# Shaping an antibody interface against AsbD

The starting design is an antibody Fv that sits across a partly helical face of petrobactin biosynthesis protein AsbD, from Bacillales.

Target sequence: MTRQQLIKSIYDIMENSLELQTLSSFNEDARLNEDLYMDSIMVLQLILHIELDLGISIPDEVLVPRDFKTVGTLASFLEKQQKVV

Starting design: VH: EVQLVESGGGLVKPGGSLKLSCAASGFTFSRHYMSWVRQTPEKRLEWVAMIDHPGDRKYYPDSVKGRFTISRDNAKNTLYLQMSSLRSEDTAMYYCARVGDWGELAYWGQGTLVTVSA VL: DIQMTQSPASQSASLGESVTITCLASQTVVILLAWYQQKPGKSPQLLIYAASYLADGVPSRFSGSGSGTKFSFKISSLQAEDFVSYYCQQSFSYLLTFGGGTKLEIK

The two are predicted to dock like this:
């Protein structure tokens, strides 16, 4: 998937599966916690939905806190992670 | 510099009420989950409340649910804990803490002591 | 509720030694585990978050590992200031819970 397709998919999961009320603040620079009001549990649910809906493997050992700081860092992480066998 | 300063602790009789305050500075208060954590005389750490960014979602353990109310005033950068129906087991040092992205508590205040005694 | 079983409750060691403290969760917490140090008369201080990541300014002699239900915290080359109390904390649920603590004492 392209970066734009990944960002669109992140938005769709946040809207439909997580039912976030803060998506008027959504952009690549938006911080998941401070701007979109996602807590740690919602981040784990997001990861689960990315695995199930996009087929991208995200085992516990690849979780690095800085990759989940903003929409942009998450998109960059998924770009790399989708290329892992 | 992140600072959290608790106040409002004191001596209170069982069944009494007390309101704690936490003054926050050095960060954008409204952009963070906040929490209250207490430490008993036996040195056990017990989480007692958590509140989201706008103050809409509030969480409590069963031990305090219905007796304690967490609230925040984002215009005044202040977190509150209203305690009622106090019991001797509520005797503790009460800390205000800022909740991080992964639920870690990186910033704590100095604490305010609450003693519940007949 | 997710219970955290922290062991040992107390540990004696000498300067320059290494110690390991363990926390067991009653169910998986993925990597949502933090470690705290508490000096007498002070509030707790974050050392490790997300199981293995050092908080800013924490010396590299502190380390954490694990995921799921079993977590370890290690202090290498113990210094005099390290003989204080340590706690783990999970954040996998909205109901945060702490381990019972470990008091580290000098031999």
């Amino acid at each position: 998937m392209t970066r734009q397709q990944l960002i669109k998919s992140i938005y769709d999961i946040m809207e439909n599966s997580l039912e976030l009320q803060t998506l008027s603040s959504f952009n690549e620079d938006a911080r998941l916690n401070e701007d979109l009001y996602m807590d740690s549990i919602m981040v784990l649910q997001l990861i689960l939905h990315i695995e199930l809906d996009l087929g991208i493997s995200i085992p516990d050992e690849v979780l690095v806190p800085r990759d989940f700081k903003t929409v942009g860092t998450l998109a960059s992480f998924l770009e790399k992670q989708q290329k892992v066998v | 510099e992140v600072q959290l300063v608790e106040s409002g602790g004191g001596l209170v009789k069982p069944g009494g009420s007390l309101k704690l305050s936490c003054a926050a500075s050095g960060f954008t208060f409204s952009r963070h989950y906040m929490s209250w954590v207490r430490q008993t005389p036996e040195k056990r750490l017990e989480w007692v409340a958590m509140i989201d960014h706008p103050g809409d979602r509030k969480y409590y353990p069963d031990s305090v649910k219905g007796r304690f109310t967490i609230s925040r005033d984002n215009a005044k950068n202040t977190l509150y804990l209203q305690m009622s129906s106090l019991r001797s087991e509520d005797t503790a040092m009460y800390y205000c803490a800022r909740v991080g992205d992964w639920g870690e508590l990186a910033y704590w205040g100095q604490g305010t002591l609450v003693t519940v005694s007949a | 509720d997710i219970q955290m079983t922290q062991s040992p409750a107390s540990q004696s060691a000498s300067l320059g030694e290494s110690v390991t403290i363990t926390c067991l969760a009653s169910q998986t917490v993925v990597i949502l585990l933090a470690w705290y140090q508490q000096k007498p008369g002070k509030s707790p201080q974050l050392l490790i978050y997300a199981a293995s990541y050092l908080a800013d300014g924490v010396p590299s002699r502190f380390s954490g590992s694990g995921s799921g239900t079993k977590f370890s915290f290690k202090i290498s080359s113990l210094q005099a200031e390290d003989f204080v109390s340590y706690y783990c904390q999970q954040s996998f649920s909205y109901l945060l819970t702490f381990g019972g603590g470990t008091k580290l004492e000098i031999k």

Numbering runs sequentially along each chain, without an antibody numbering scheme. The heavy chain covers the target's polar stretch from Asn33 to Asp39, and its Trp102 rests on target Pro65 and Phe68. The light chain lies over target Ile41, Leu44 and Leu63 to Pro65.

All structures and binding effects here are model predictions, not experimental findings. Each variant is built on and compared with the baseline, the best design so far.

## Around target Asp39 and Leu44

Q: What happens with heavy-chain Gly103→Glu / light-chain Leu32→Ala?

A: The variant ranks far lower. Gly103 only grazes target Ser40, while Leu32 lies against Ser40 and Leu44. Glutamate may crowd the site and alanine may underfill it, but the variant has no reliable pose to confirm either idea.

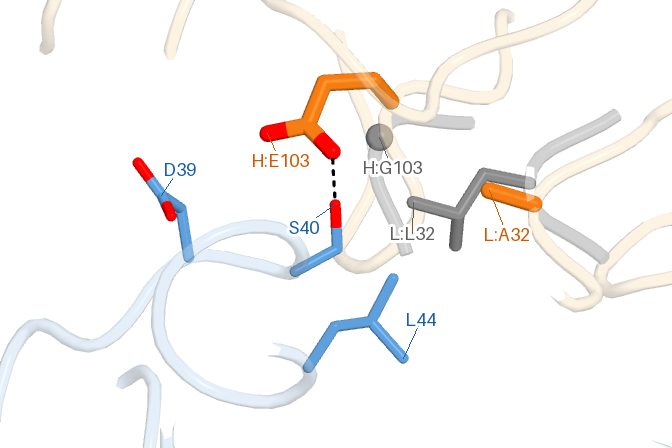
Heavy-chain Gly103→Glu / light-chain Leu32→Ala near target Asp39, Ser40 and Leu44, with old side chains gray, new ones orange and target residues blue. These views use one predicted model apiece and draw its polar contacts as dashes; the text goes by what most predictions agree on, which may be fewer bonds.

Q: How does light-chain Phe92→Trp / Tyr94→Ile fare?

A: Computed binding goes down sharply. In the baseline, Phe92 touches target Leu44, and Tyr94 contacts Ile41 and hydrogen-bonds to Asp39. Isoleucine cannot make that bond, and tryptophan adds bulk. Either could matter, as the model cannot place this variant with confidence.

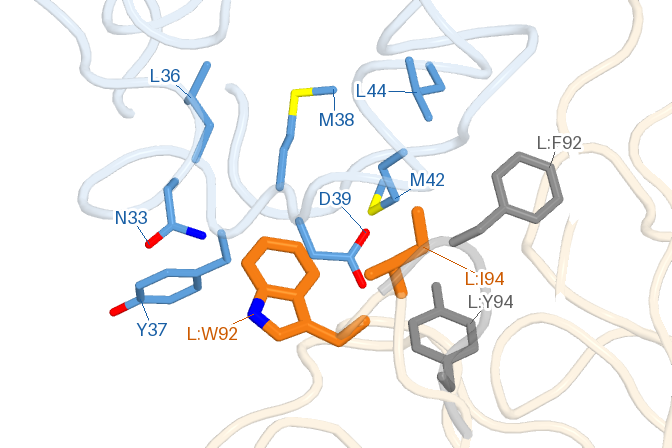
Light-chain Phe92→Trp / Tyr94→Ile with target Asp39, Met42 and Leu44.

Q: What about heavy-chain Tyr33→Glu / light-chain Tyr53→His?

A: The pair is predicted to diminish binding greatly. Tyr33 hydrogen-bonds to target Asp39, which glutamate would probably repel. Tyr53 covers target Val64 and Pro65 and bonds to the Leu63 backbone, and histidine offers less surface. With no dependable pose, both explanations remain tentative.

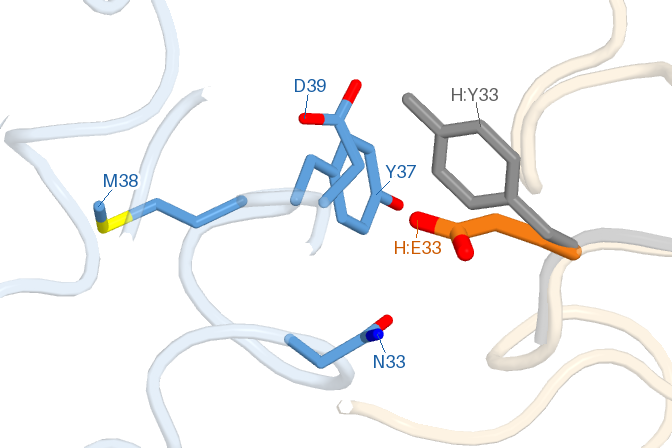
Heavy-chain Tyr33→Glu, laid onto the baseline's pose, beside target Tyr37 and Asp39.

## From target Asn33 to Ser40, and across to Asp60

Q: Where does heavy-chain His53→Gln / light-chain Val30→Ser land?

A: It ranks higher and becomes the baseline. Gln53 preserves histidine's hydrogen bonding to target Asn33 and its contact with Tyr37. Ser30 trades valine's contact with target Leu44 for a hydrogen bond to Asp60, a natural partner for a hydroxyl. Elsewhere, heavy-chain Tyr33 gains a bond to the target's Tyr37 backbone, while light-chain Tyr53 loses its bond to Leu63. Neither substitution can be credited alone.

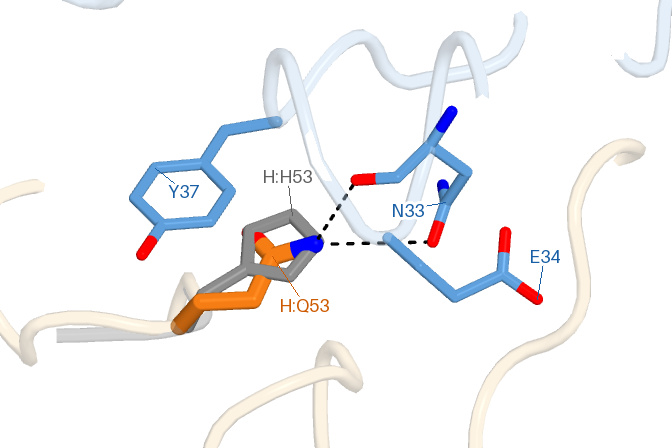
Heavy-chain His53→Gln beside target Asn33, Glu34 and Tyr37.

Q: What follows from light-chain Leu32→Phe / Ser93→Thr?

A: Computed binding goes down steeply. Leu32 fits against target Ser40 and Leu44, and Ser93 just brushes Ile41. Both replacements are larger, so crowding is plausible, though no trustworthy pose emerges.

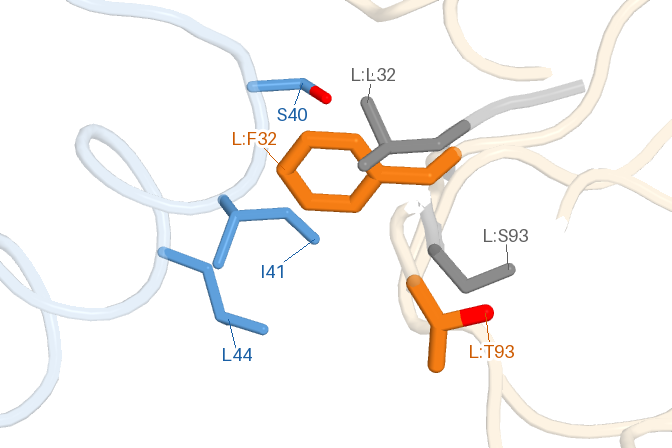
Light-chain Leu32→Phe / Ser93→Thr near target Ser40, Ile41 and Leu44.

Q: What does heavy-chain Tyr33→Phe do?

A: It is predicted to boost binding and is carried forward. Removing the hydroxyl ends the hydrogen bonds to target Asp39 and the Tyr37 backbone, but the ring stays against Asp39. Heavy-chain Arg57 now forms a salt bridge with that aspartate, which may more than repay the loss.

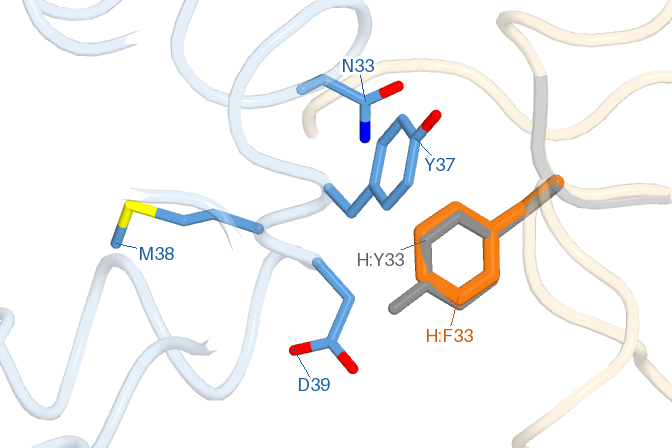
Heavy-chain Tyr33→Phe among target Asn33, Tyr37, Met38 and Asp39.

Q: How about heavy-chain Pro54→Ile / heavy-chain Asp101→Glu / light-chain Leu32→Arg?

A: This variant ranks much lower. Ile54 loses proline's contact with target Tyr37. Arg32 bonds to the target's Ser40 backbone but leaves the hydrophobic Leu44. Glu101 keeps aspartate's contacts, including a salt bridge to target Lys69. The heavy chain also loses its Arg31 salt bridge to Asp35, its His32 contact with Glu34 and its Gln53 bond to the Asn33 side chain, suggesting a broadly loosened fit.

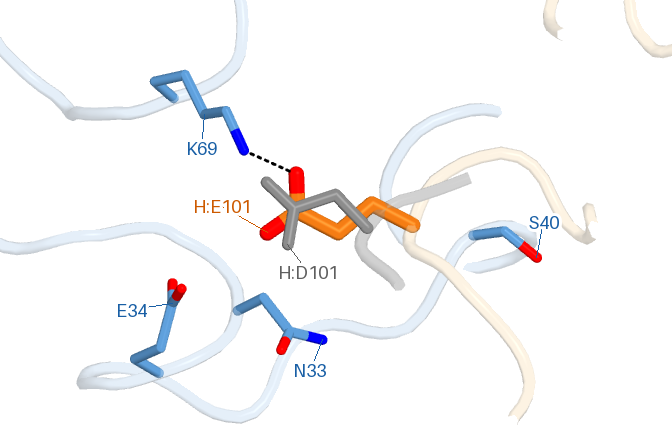
Heavy-chain Asp101→Glu near target Asn33, Glu34 and Lys69.

## The hydrophobic patches and the acidic edge

Q: What comes of light-chain Tyr53→Trp / Phe92→Ala?

A: Computed binding goes up, making this the baseline. Trp53 covers target Val64 and Pro65 as tyrosine did, and its broader ring may suit that nonpolar surface. Ala92 gives up phenylalanine's packing on target Leu44 and only skims it and Ile41. Heavy-chain His32 loses touch with target Glu34. The contacts alone do not explain the gain.

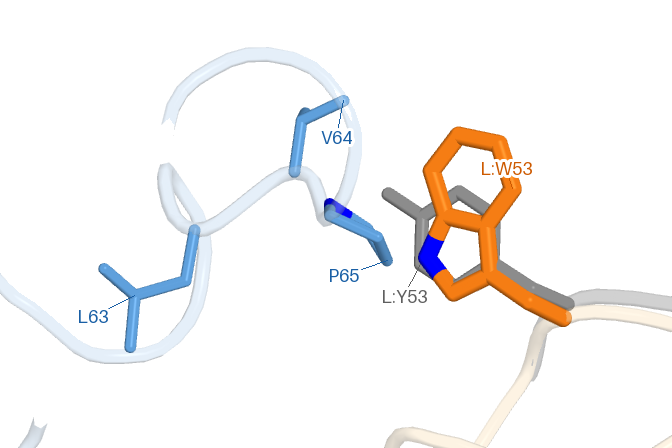
Light-chain Tyr53→Trp over target Leu63, Val64 and Pro65.

Q: Does heavy-chain Arg31→Lys change anything?

A: The rank is about the same, so the baseline stays. Lysine retains the contact with target Glu34, the salt bridge to Asp35 and the nearness to the target's own, like-charged Arg31. Either positive side chain appears to serve.

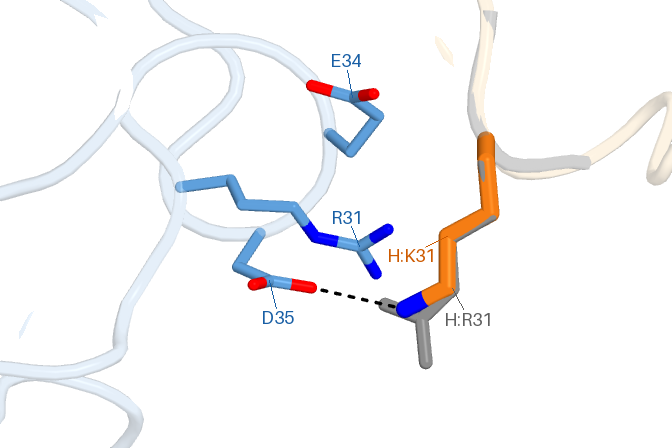
Heavy-chain Arg31→Lys beside target Arg31, Glu34 and Asp35.

Q: And heavy-chain Arg31→Lys / light-chain Leu54→Pro?

A: Computed binding holds roughly level, and neither substitution is kept. Lysine again reproduces arginine's contacts, while light-chain position 54 makes no lasting contact with the target as leucine or proline.

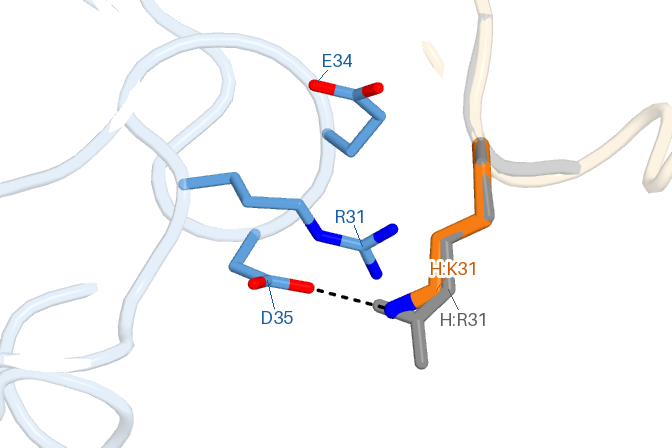
Heavy-chain Arg31→Lys with target Arg31, Glu34 and Asp35.

## The CDR3 loops and their neighbours

Q: What is the effect of heavy-chain Trp102→Tyr / light-chain Ser91→Phe?

A: Together they are predicted to diminish binding severely. Trp102 spans target Val43, Pro65 and Phe68, whereas tyrosine reaches only Pro65, adding a bond to its backbone. Phe91 keeps the main-chain bond to target Ser40 and adds contact with Ile41. Lost hydrophobic coverage is a likely cost, although the new phenylalanine may contribute.

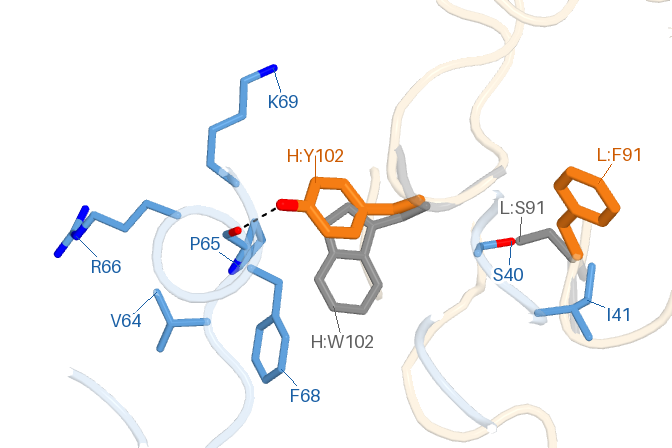
Heavy-chain Trp102→Tyr / light-chain Ser91→Phe near target Ser40, Ile41, Pro65 and Phe68.

Q: How does light-chain Ser30→Gly / Ile31→Leu compare?

A: It ranks far below the baseline. Glycine loses the hydrogen bond to target Asp60 and may make the loop floppier. Leu31 touches Asp60 and Leu63 as isoleucine did, while heavy-chain Phe33 loses contact with target Met38.

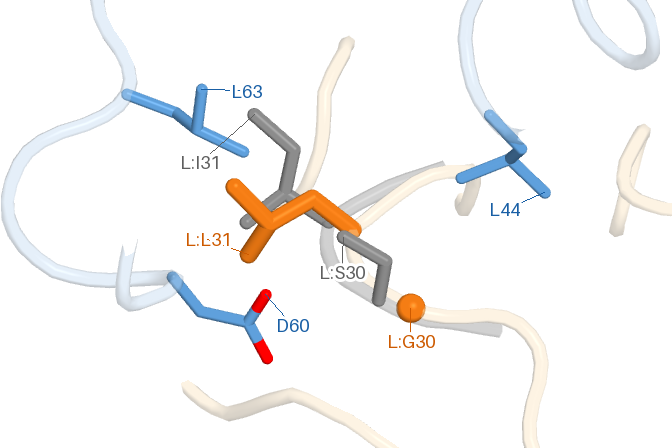
Light-chain Ser30→Gly / Ile31→Leu near target Leu44, Asp60 and Leu63.

Q: What does heavy-chain Gln53→Val / light-chain Tyr94→Asn bring?

A: Computed binding goes down markedly. Val53 still touches target Tyr37, but the bond to the Asn33 backbone is gone. Asn94 keeps contact with target Ile41 yet seems too short to reach Asp39. Both positions lose a polar anchor, which may explain the drop.

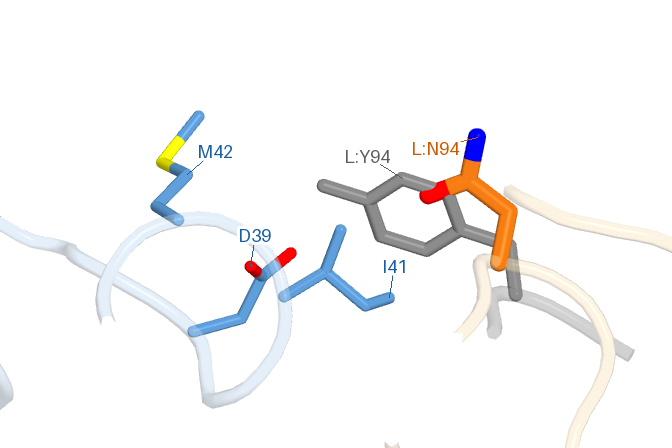
Light-chain Tyr94→Asn near target Asp39, Ile41 and Met42.

Q: What happens with light-chain Ile31→Met / Ala92→Tyr?

A: The pair ranks much lower. Met31 keeps target Leu63 but loses Asp60, and Tyr92 restores packing on Leu44. Light-chain Ser67 switches from touching Asp60 to hydrogen-bonding with it. In the heavy chain, His32 regains target Glu34, but Phe33 loses Tyr37 and Met38. These distant changes suggest that the whole Fv shifts.

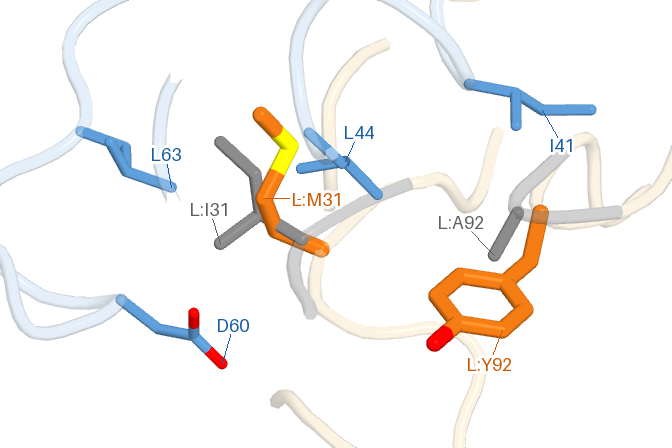
Light-chain Ile31→Met / Ala92→Tyr near target Ile41, Leu44, Asp60 and Leu63.

Q: Where does heavy-chain Arg31→Lys / light-chain Leu32→Val / light-chain Leu96→Phe land?

A: Computed binding goes up, and all three are kept. Lys31 matches arginine's contacts. Val32 releases target Ser40 but holds Leu44, and Phe96 reaches the hydrophobic Ile41, with which leucine had no stable contact. Heavy-chain Phe33 gains contact with target Asn33, while heavy-chain Arg57 loses its salt bridge to Asp39. Since lysine alone makes little difference, the gain probably comes from one or both light-chain substitutions.

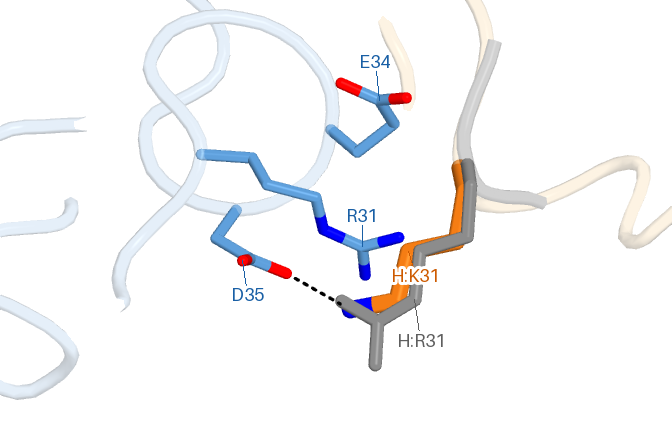
Heavy-chain Arg31→Lys next to target Arg31, Glu34 and Asp35.

## What the target wants

This last variant is the best overall, ranking far higher than the start, with a confidently predicted interface.

Final design: VH: EVQLVESGGGLVKPGGSLKLSCAASGFTFSKHFMSWVRQTPEKRLEWVAMIDQPGDRKYYPDSVKGRFTISRDNAKNTLYLQMSSLRSEDTAMYYCARVGDWGELAYWGQGTLVTVSA VL: DIQMTQSPASQSASLGESVTITCLASQTVSIVLAWYQQKPGKSPQLLIYAASWLADGVPSRFSGSGSGTKFSFKISSLQAEDFVSYYCQQSASYLFTFGGGTKLEIK

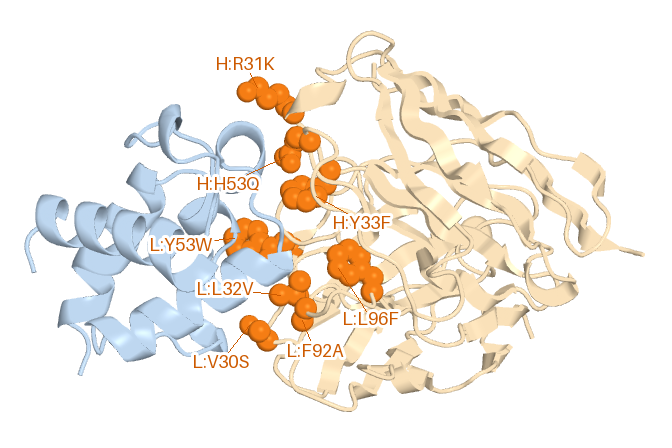
The final complex, with the target pale blue, the binder pale orange and side chains that differ from the start as orange spheres.

On the heavy chain, the predictions favor a positive residue at 31 for target Asp35, phenylalanine at 33 against the Tyr37 to Asp39 stretch, and a hydrogen-bonding residue at 53 for Asn33. They retain Pro54 on target Tyr37, an acid at 101 for Lys69, and Trp102 across Val43, Pro65 and Phe68.

On the light chain, they favor Ser30 for target Asp60, Ile31 on Leu63, a medium-sized aliphatic residue at 32 for Leu44, and a broad aromatic at 53 over Val64 and Pro65. Tyr94 bonds to target Asp39, Phe96 meets Ile41, and position 92 can be small.

The predictions argue against placing an acid near target Asp39, shrinking heavy-chain Trp102, replacing light-chain Tyr94, or putting alanine, phenylalanine or arginine at light-chain 32. These warnings all come from combined substitutions, so each position's own share remains uncertain.